Nanobody edits against PTS sugar transporter subunit IIB

An isoleucine on a helix of PTS sugar transporter subunit IIB, the target, sits among nonpolar side chains in the surface that this nanobody binder covers.

Target sequence: MLKVVTVCGMGVGTSLIMKMTVEKALERIDVKANVEHWDMGTVESQSADLIVTTRDFEKNFKDREDVVFLDNPVDEESAEEKLRIYFEERE

Starting binder: QVQLVETGGGLVQAGGSLRLSCAASGNIDGIAAYGWFRQAPGKQRELVAAIDNLDLAFYADSVKGRFTISRDNTKGSVYLQMNSLKPEDTAVYYCAAFQEIGPSSSEVYWGRGTQVTVSS

Computed backbone of the complex, before any changes:
Amino acid sequence: MLKVVTVCGMGVGTSLIMKMTVEKALERIDVKANVEHWDMGTVESQSADLIVTTRDFEKNFKDREDVVFLDNPVDEESAEEKLRIYFEERE
Amino acid sequence: QVQLVETGGGLVQAGGSLRLSCAASGNIDGIAAYGWFRQAPGKQRELVAAIDNLDLAFYADSVKGRFTISRDNTKGSVYLQMNSLKPEDTAVYYCAAFQEIGPSSSEVYWGRGTQVTVSS
């Protein structure tokens, strides 16, 4: 089971919103995953298969390829598109 | 346990406005965000607006500039002001609460929904 994590430094609320958005997007593209919300410290100390975060944190993840950036944490269609591209590139 | 009750739905002409209210009760400590979702006939439920516990608000592109989410912490109330309504906004609108229940663990609570119908 893939582990996908949502991360935002602004607060737990935004990470939870993104978790819902990502869960819906992954369901729509037929990718089975366990989605969790993490803080930034947990991301630095533990591993996940994919990190989803906002563009505000691009610098924190600049050297990684296992990251997807959302521009709008509530936009399910945009998240779906970005995640679909991510997984298609890795087939 | 969190209970959510929506009010304010109804029938309105295109171009009109409605204000939805959501009253949260029960164990509302630990709620980190609220959202308004909508579900039109034959479609999946979609998130249209959310507000976090720092009062940062987010909107789906289809409603930006027309809808405003707000909350009143003292009452446990969440609102959705809907202006410039269009027939495609016709849906059942649901209030949702996002509660952190542990490290990396959360719950989502749903209201029963309120119907909004926009006639042309």

That residue, target Ile17, meets binder Ala33 in CDR1 and Ala50 and Phe58 in CDR2. CDR3 covers target Val12, Leu16 and Met20 and reaches His37 on a nearby strand. All structures and effects here are model predictions, untested by experiment. Each mutant is made from the current lead, initially the starting binder, and only improvements are carried forward.

The predicted effect of Phe58Val+Ser104Gly on binding, judged against the current lead, is a reduction. Valine keeps target Val74 but loses Ile17 and Pro73, while glycine still hydrogen-bonds to target His37 through its backbone. The missing ring is a plausible cause, though neither edit is isolated.

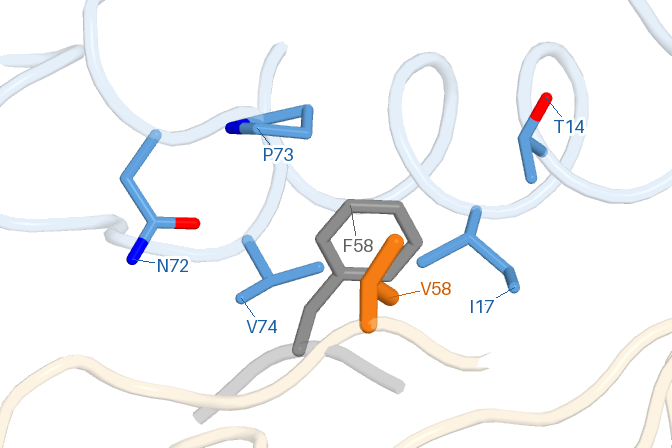
Phe58Val, with the old side chain gray, the new one orange, and target residues including Ile17, Pro73 and Val74 blue. Here and below, any dashes link polar atoms that lie close in one sampled model; the description keeps to bonds found in a majority of the models.

The complex with Ala50Gly+Leu54Phe is predicted to be about as tight as with the current lead, which stays. Removing the methyl group reduces contact with target Ile17, while phenylalanine settles against target Met10, which leucine only grazed. These CDR2 changes may offset each other.

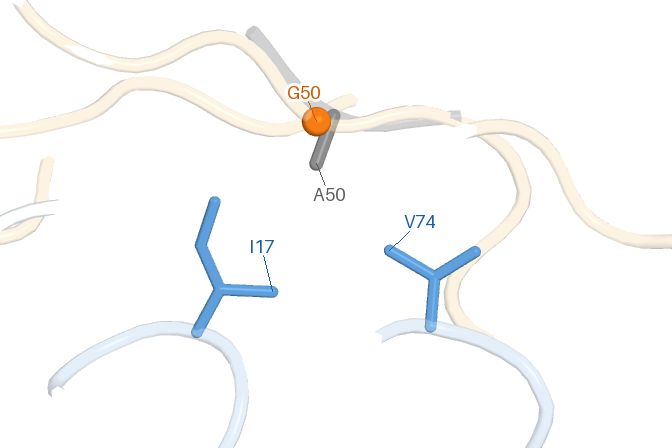
Ala50Gly beside target Ile17 and Val74.

Asn53Asp+Phe98Ser is a predicted regression. Binder Phe98 had covered target Leu16 and Met20, and Asn53 had brushed target Gly13. The mutant cannot be placed reliably, but a small polar serine seems a poor match for that greasy patch.

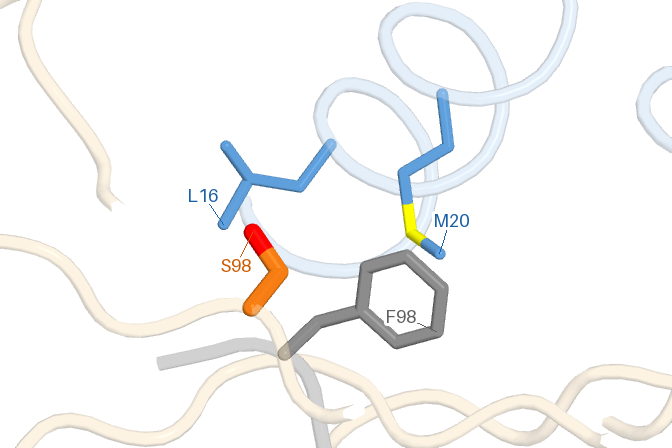
Phe98Ser with target Leu16 and Met20.

The computed effect of Ala32Val+Phe98Leu is roughly neutral, so neither is kept. Valine extends from target Val12 to Gly13 and Leu16, and leucine retains target Leu16 and Met20 while adding Ile17. Binder Arg45 loses its backbone hydrogen bond to target Lys24. Position 98 apparently tolerates a large aliphatic side chain in this pairing.

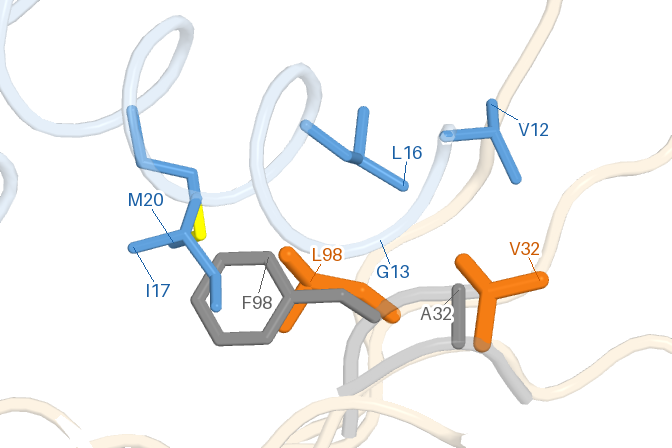
Phe98Leu+Ala32Val with target Val12, Leu16, Ile17 and Met20.

The complex with Glu100Asp+Ser104Gly is predicted to be tighter, and this mutant becomes the current lead. Glutamate had rested on target Val12, whereas the shorter aspartate hydrogen-bonds to target His37. Glycine gives up serine's bond to that histidine's backbone. The aspartate may anchor CDR3 better, with glycine letting the loop adjust.

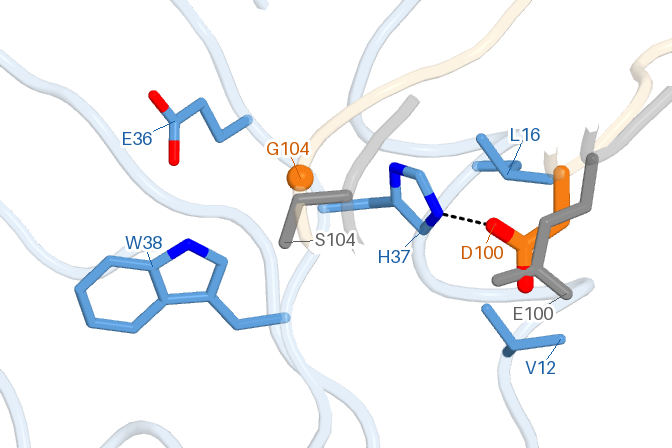
Glu100Asp+Ser104Gly with target Val12, Glu36 and His37.

Phe58Asp+Gly104Asp is a large predicted regression. No dependable pose emerges. The ring had lain against target Thr14, Ile17, Pro73 and Val74, a mostly nonpolar surface where burying a carboxylate should be costly. Aspartate at 104 may also restrict the loop.

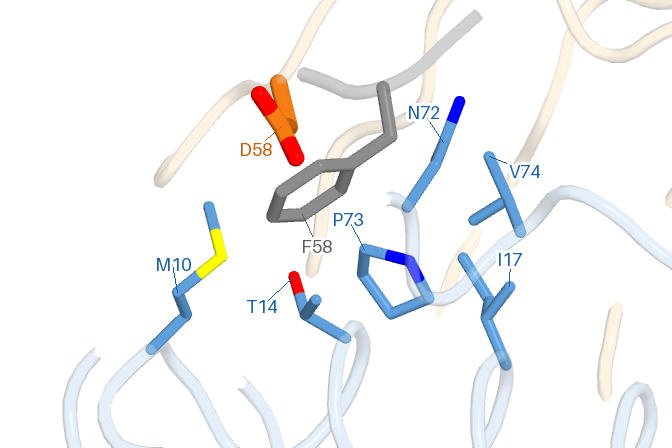
Phe58Asp with target Thr14, Ile17, Pro73 and Val74.

The modelled effect of Asn53Lys+Leu56Gly on binding is a large reduction. Neither new residue holds a stable contact, so leucine's packing against target Met10 is gone, and binder Phe58 also leaves target Ile17. Leu56 may help seat CDR2, although the added charge could contribute too.

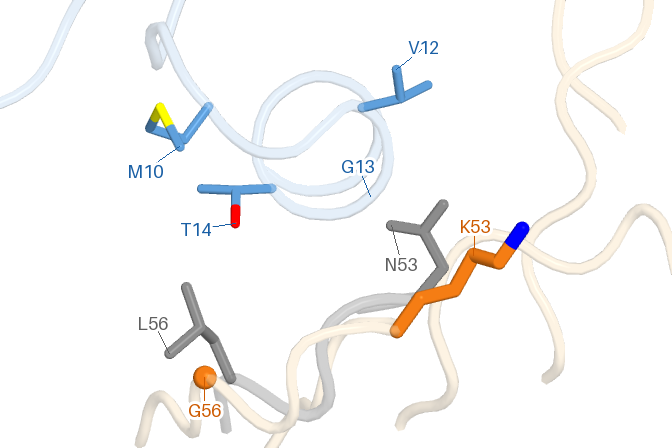
Leu56Gly+Asn53Lys with target Met10 and Gly13.

The complex with Ala50His+Ser105Lys is expected to be much looser. Its geometry is uncertain, but histidine probably overfills the space where alanine met target Ile17. Binder Ser105 had only skimmed target His37, leaving the lysine's role unclear.

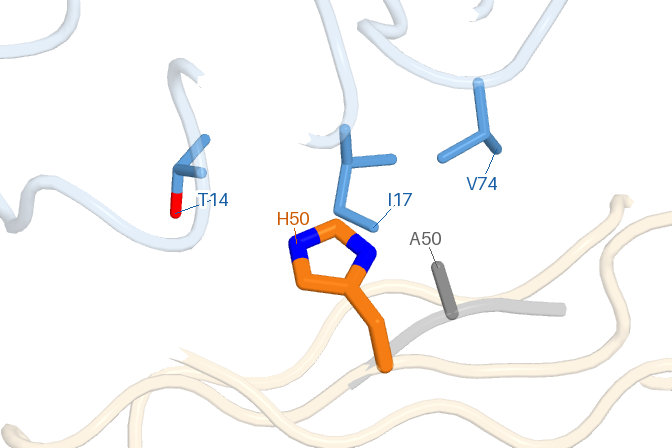
Ala50His with target Thr14, Ile17 and Val74.

Ile101Leu+Val108Thr is a predicted improvement and becomes the current lead. In CDR3, position 101 has no lasting target contact before or after, and threonine largely withdraws from target Met20. Binder Gly104 gains a backbone-to-backbone hydrogen bond with target His37, while binder Phe37 leaves Met20 and bonds to target Lys19 and Lys24 disappear. The loop may sit better, but the contacts do not clearly explain the gain.

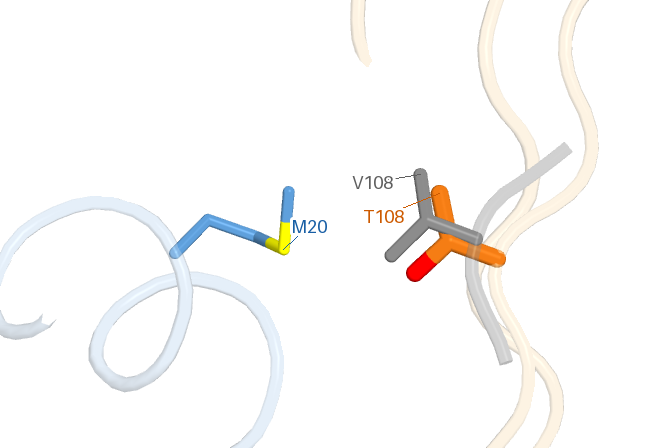
Val108Thr beside target Met20.

The predicted effect of Phe58Ile+Tyr59Phe+Ser106Asp is a sharp drop in binding. Without a trustworthy pose, the cause is open. Isoleucine may not span target Ile17, Pro73 and Val74 as the ring did, and aspartate puts a charge near target Leu16 and Lys19. Binder Tyr59 had bonded to target Asn72 through its backbone, which phenylalanine could also do.

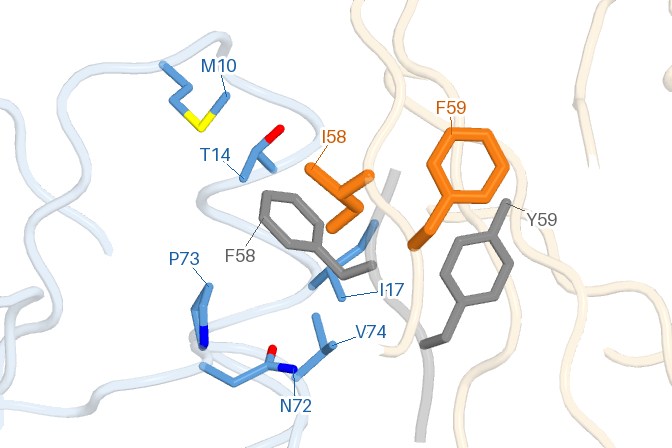
Phe58Ile+Tyr59Phe with target Ile17, Asn72, Pro73 and Val74.

The complex with Ala50Val+Gly102Tyr is predicted to be far looser. Its arrangement is unresolved. Branched valine may crowd target Ile17 where alanine fitted, and tyrosine adds bulk where glycine just reached target His37.

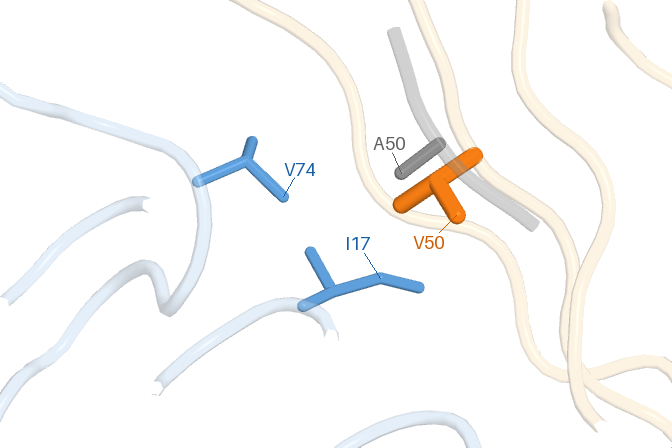
Ala50Val with target Ile17 and Val74.

Asp100Ile+Ser105Gln is a large computed regression. Isoleucine contacts target Val12 and Leu16 but cannot make aspartate's hydrogen bond to His37, which glutamine, like serine, only grazes. Backbone bonds from binder Gly104 and Leu47 to target His37 and Glu76, respectively, also go. Extra nonpolar contact seems a poor exchange for these links.

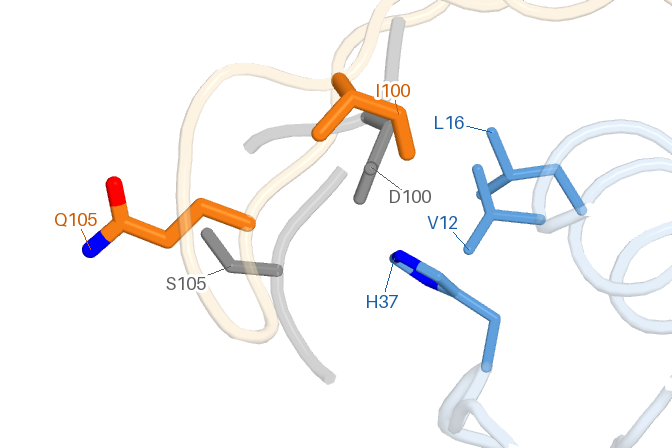
Asp100Ile+Ser105Gln with target Val12, Leu16 and His37.

The modelled effect of Phe58Val+Tyr59Lys on binding is a large reduction. Valine again keeps only target Val74, lysine loses the backbone bond to target Asn72, and binder Leu47 loses its bond to target Glu76. A smaller residue at 58 may unsettle this whole edge of the interface.

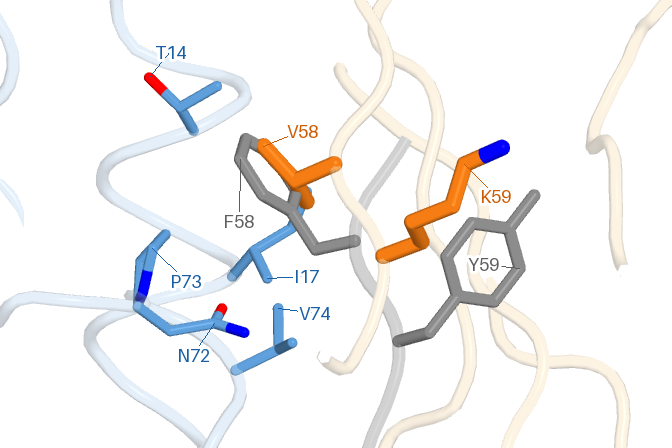
Phe58Val+Tyr59Lys with target Ile17, Asn72 and Val74.

The complex with Asn53Thr+Phe58Trp+Gly104Ser is expected to be much looser. Tryptophan holds target Pro73 and Val74 but misses Thr14 and Ile17. Serine trades the backbone pairing with target His37 for contact with Glu36, and threonine makes no persistent contact. Either the larger ring or the altered loop could be responsible.

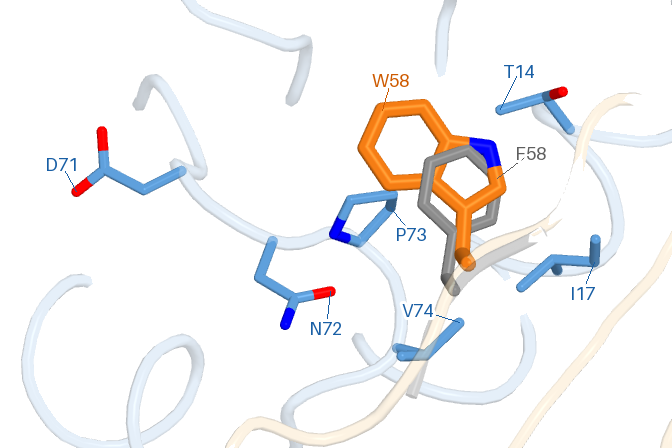
Phe58Trp with target Thr14, Ile17, Pro73 and Val74.

Ile28Thr+Pro103Gly+Glu107Arg is a predicted improvement and becomes the current lead. Positions 28 and 107 stay off the target, while the light contact at 103 shifts from target His37 and Thr42 to Glu36 and Trp38. Binder Gly104 gains backbone hydrogen bonds to target Lys19 and His37, and binder Ser106 meets target Leu16. Replacing rigid proline may let CDR3 lie closer to the strand, though the three edits share the credit.

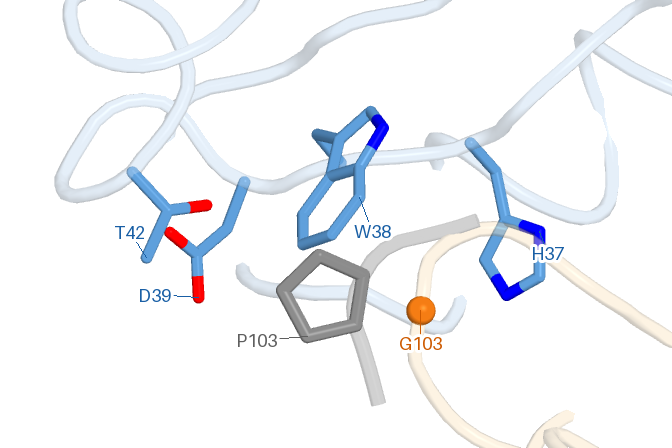
Pro103Gly with target His37, Trp38 and Thr42.

The computed effect of Ala33Phe+Gly104His is a steep loss of binding. Phenylalanine spreads from target Ile17 onto Gly13, Leu16 and Met20, but histidine loses glycine's bonds to target Lys19 and His37. Binder Asp100 also lets go of His37. Bulk at either position may displace CDR3.

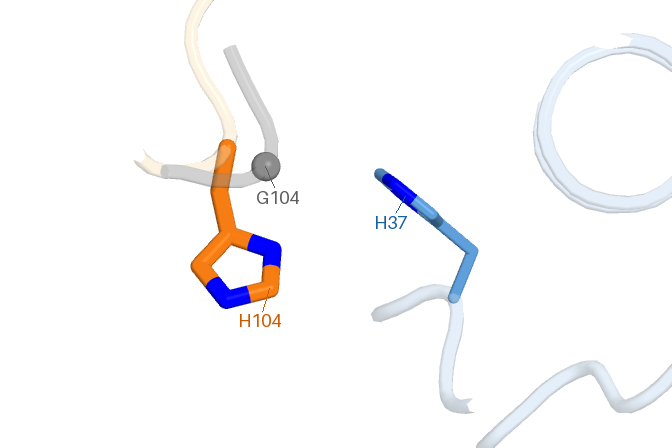
Gly104His beside target His37, with the old binder laid onto the new pose.

The complex with Asp52Asn+Tyr59Arg+Phe98Val is predicted to be far looser. All three positions keep their partners, and asparagine adds a bond to the backbone of target Met10, so their own contacts do not explain it. Binder Gly104 loses its backbone pairing with target His37, suggesting an indirect effect on CDR3.

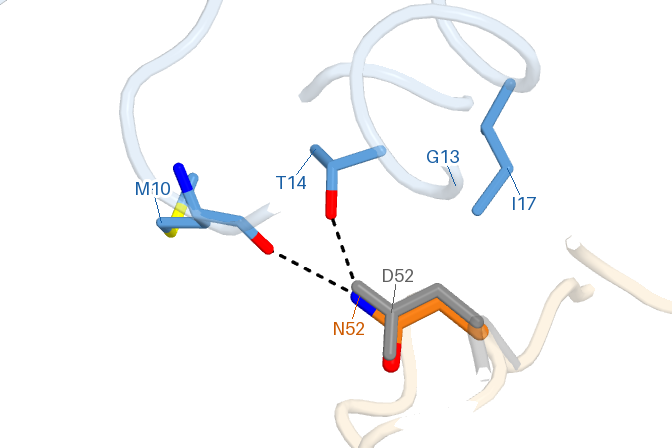
Asp52Asn with target Met10, Gly13 and Thr14.

Asn53Asp+Tyr59Leu+Asp100Tyr is a large predicted regression. Contacts at 53 and 59 are unchanged, but tyrosine lies against target Val12 and His37 without aspartate's hydrogen bond. Binder Gly104 loses its backbone pairing with His37, and both it and binder Ser106 lose bonds to target Lys19. The ring may push the loop out of position.

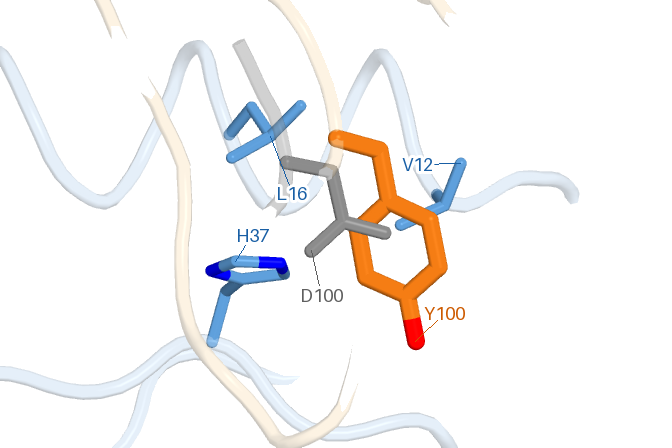
Asp100Tyr with target Val12, Leu16 and His37.

The best design overall carries Ile28Thr+Glu100Asp+Ile101Leu+Pro103Gly+Ser104Gly+Glu107Arg+Val108Thr. It is predicted to bind far better than the start, with a confidently modelled interface.

Final binder: QVQLVETGGGLVQAGGSLRLSCAASGNTDGIAAYGWFRQAPGKQRELVAAIDNLDLAFYADSVKGRFTISRDNTKGSVYLQMNSLKPEDTAVYYCAAFQDLGGGSSRTYWGRGTQVTVSS

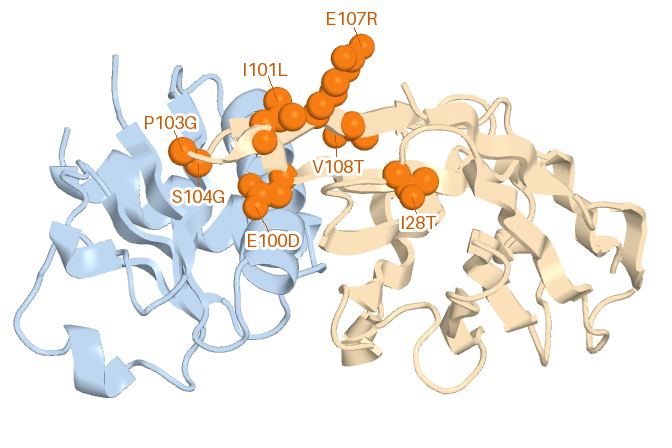
The final complex, with the target pale blue, the binder pale orange and side chains that differ from the start as orange spheres.

For this target, the predictions favor closely fitted nonpolar packing beside a hydrogen-bonded CDR3. On the binder, that means phenylalanine at 58 across target Thr14, Ile17, Pro73 and Val74, small alanines at 33 and 50 against Ile17, and a large hydrophobic residue at 98 over target Leu16 and Met20. Binder Asp52 bonds to target Thr14, and the backbones of binder Tyr59 and Leu47 hold target Asn72 and Glu76. In CDR3, the favored combination is aspartate at 100, glycines at 103 and 104, and serine at 106, a loop that hydrogen-bonds to target His37 and Lys19.

The predictions disfavor smaller, charged or larger replacements for binder Phe58, bulk at 33, 50 or 104, small residues at 56 or 98, and hydrophobic or aromatic residues at 100. Every mutant combines edits, so these preferences for single positions remain inferences.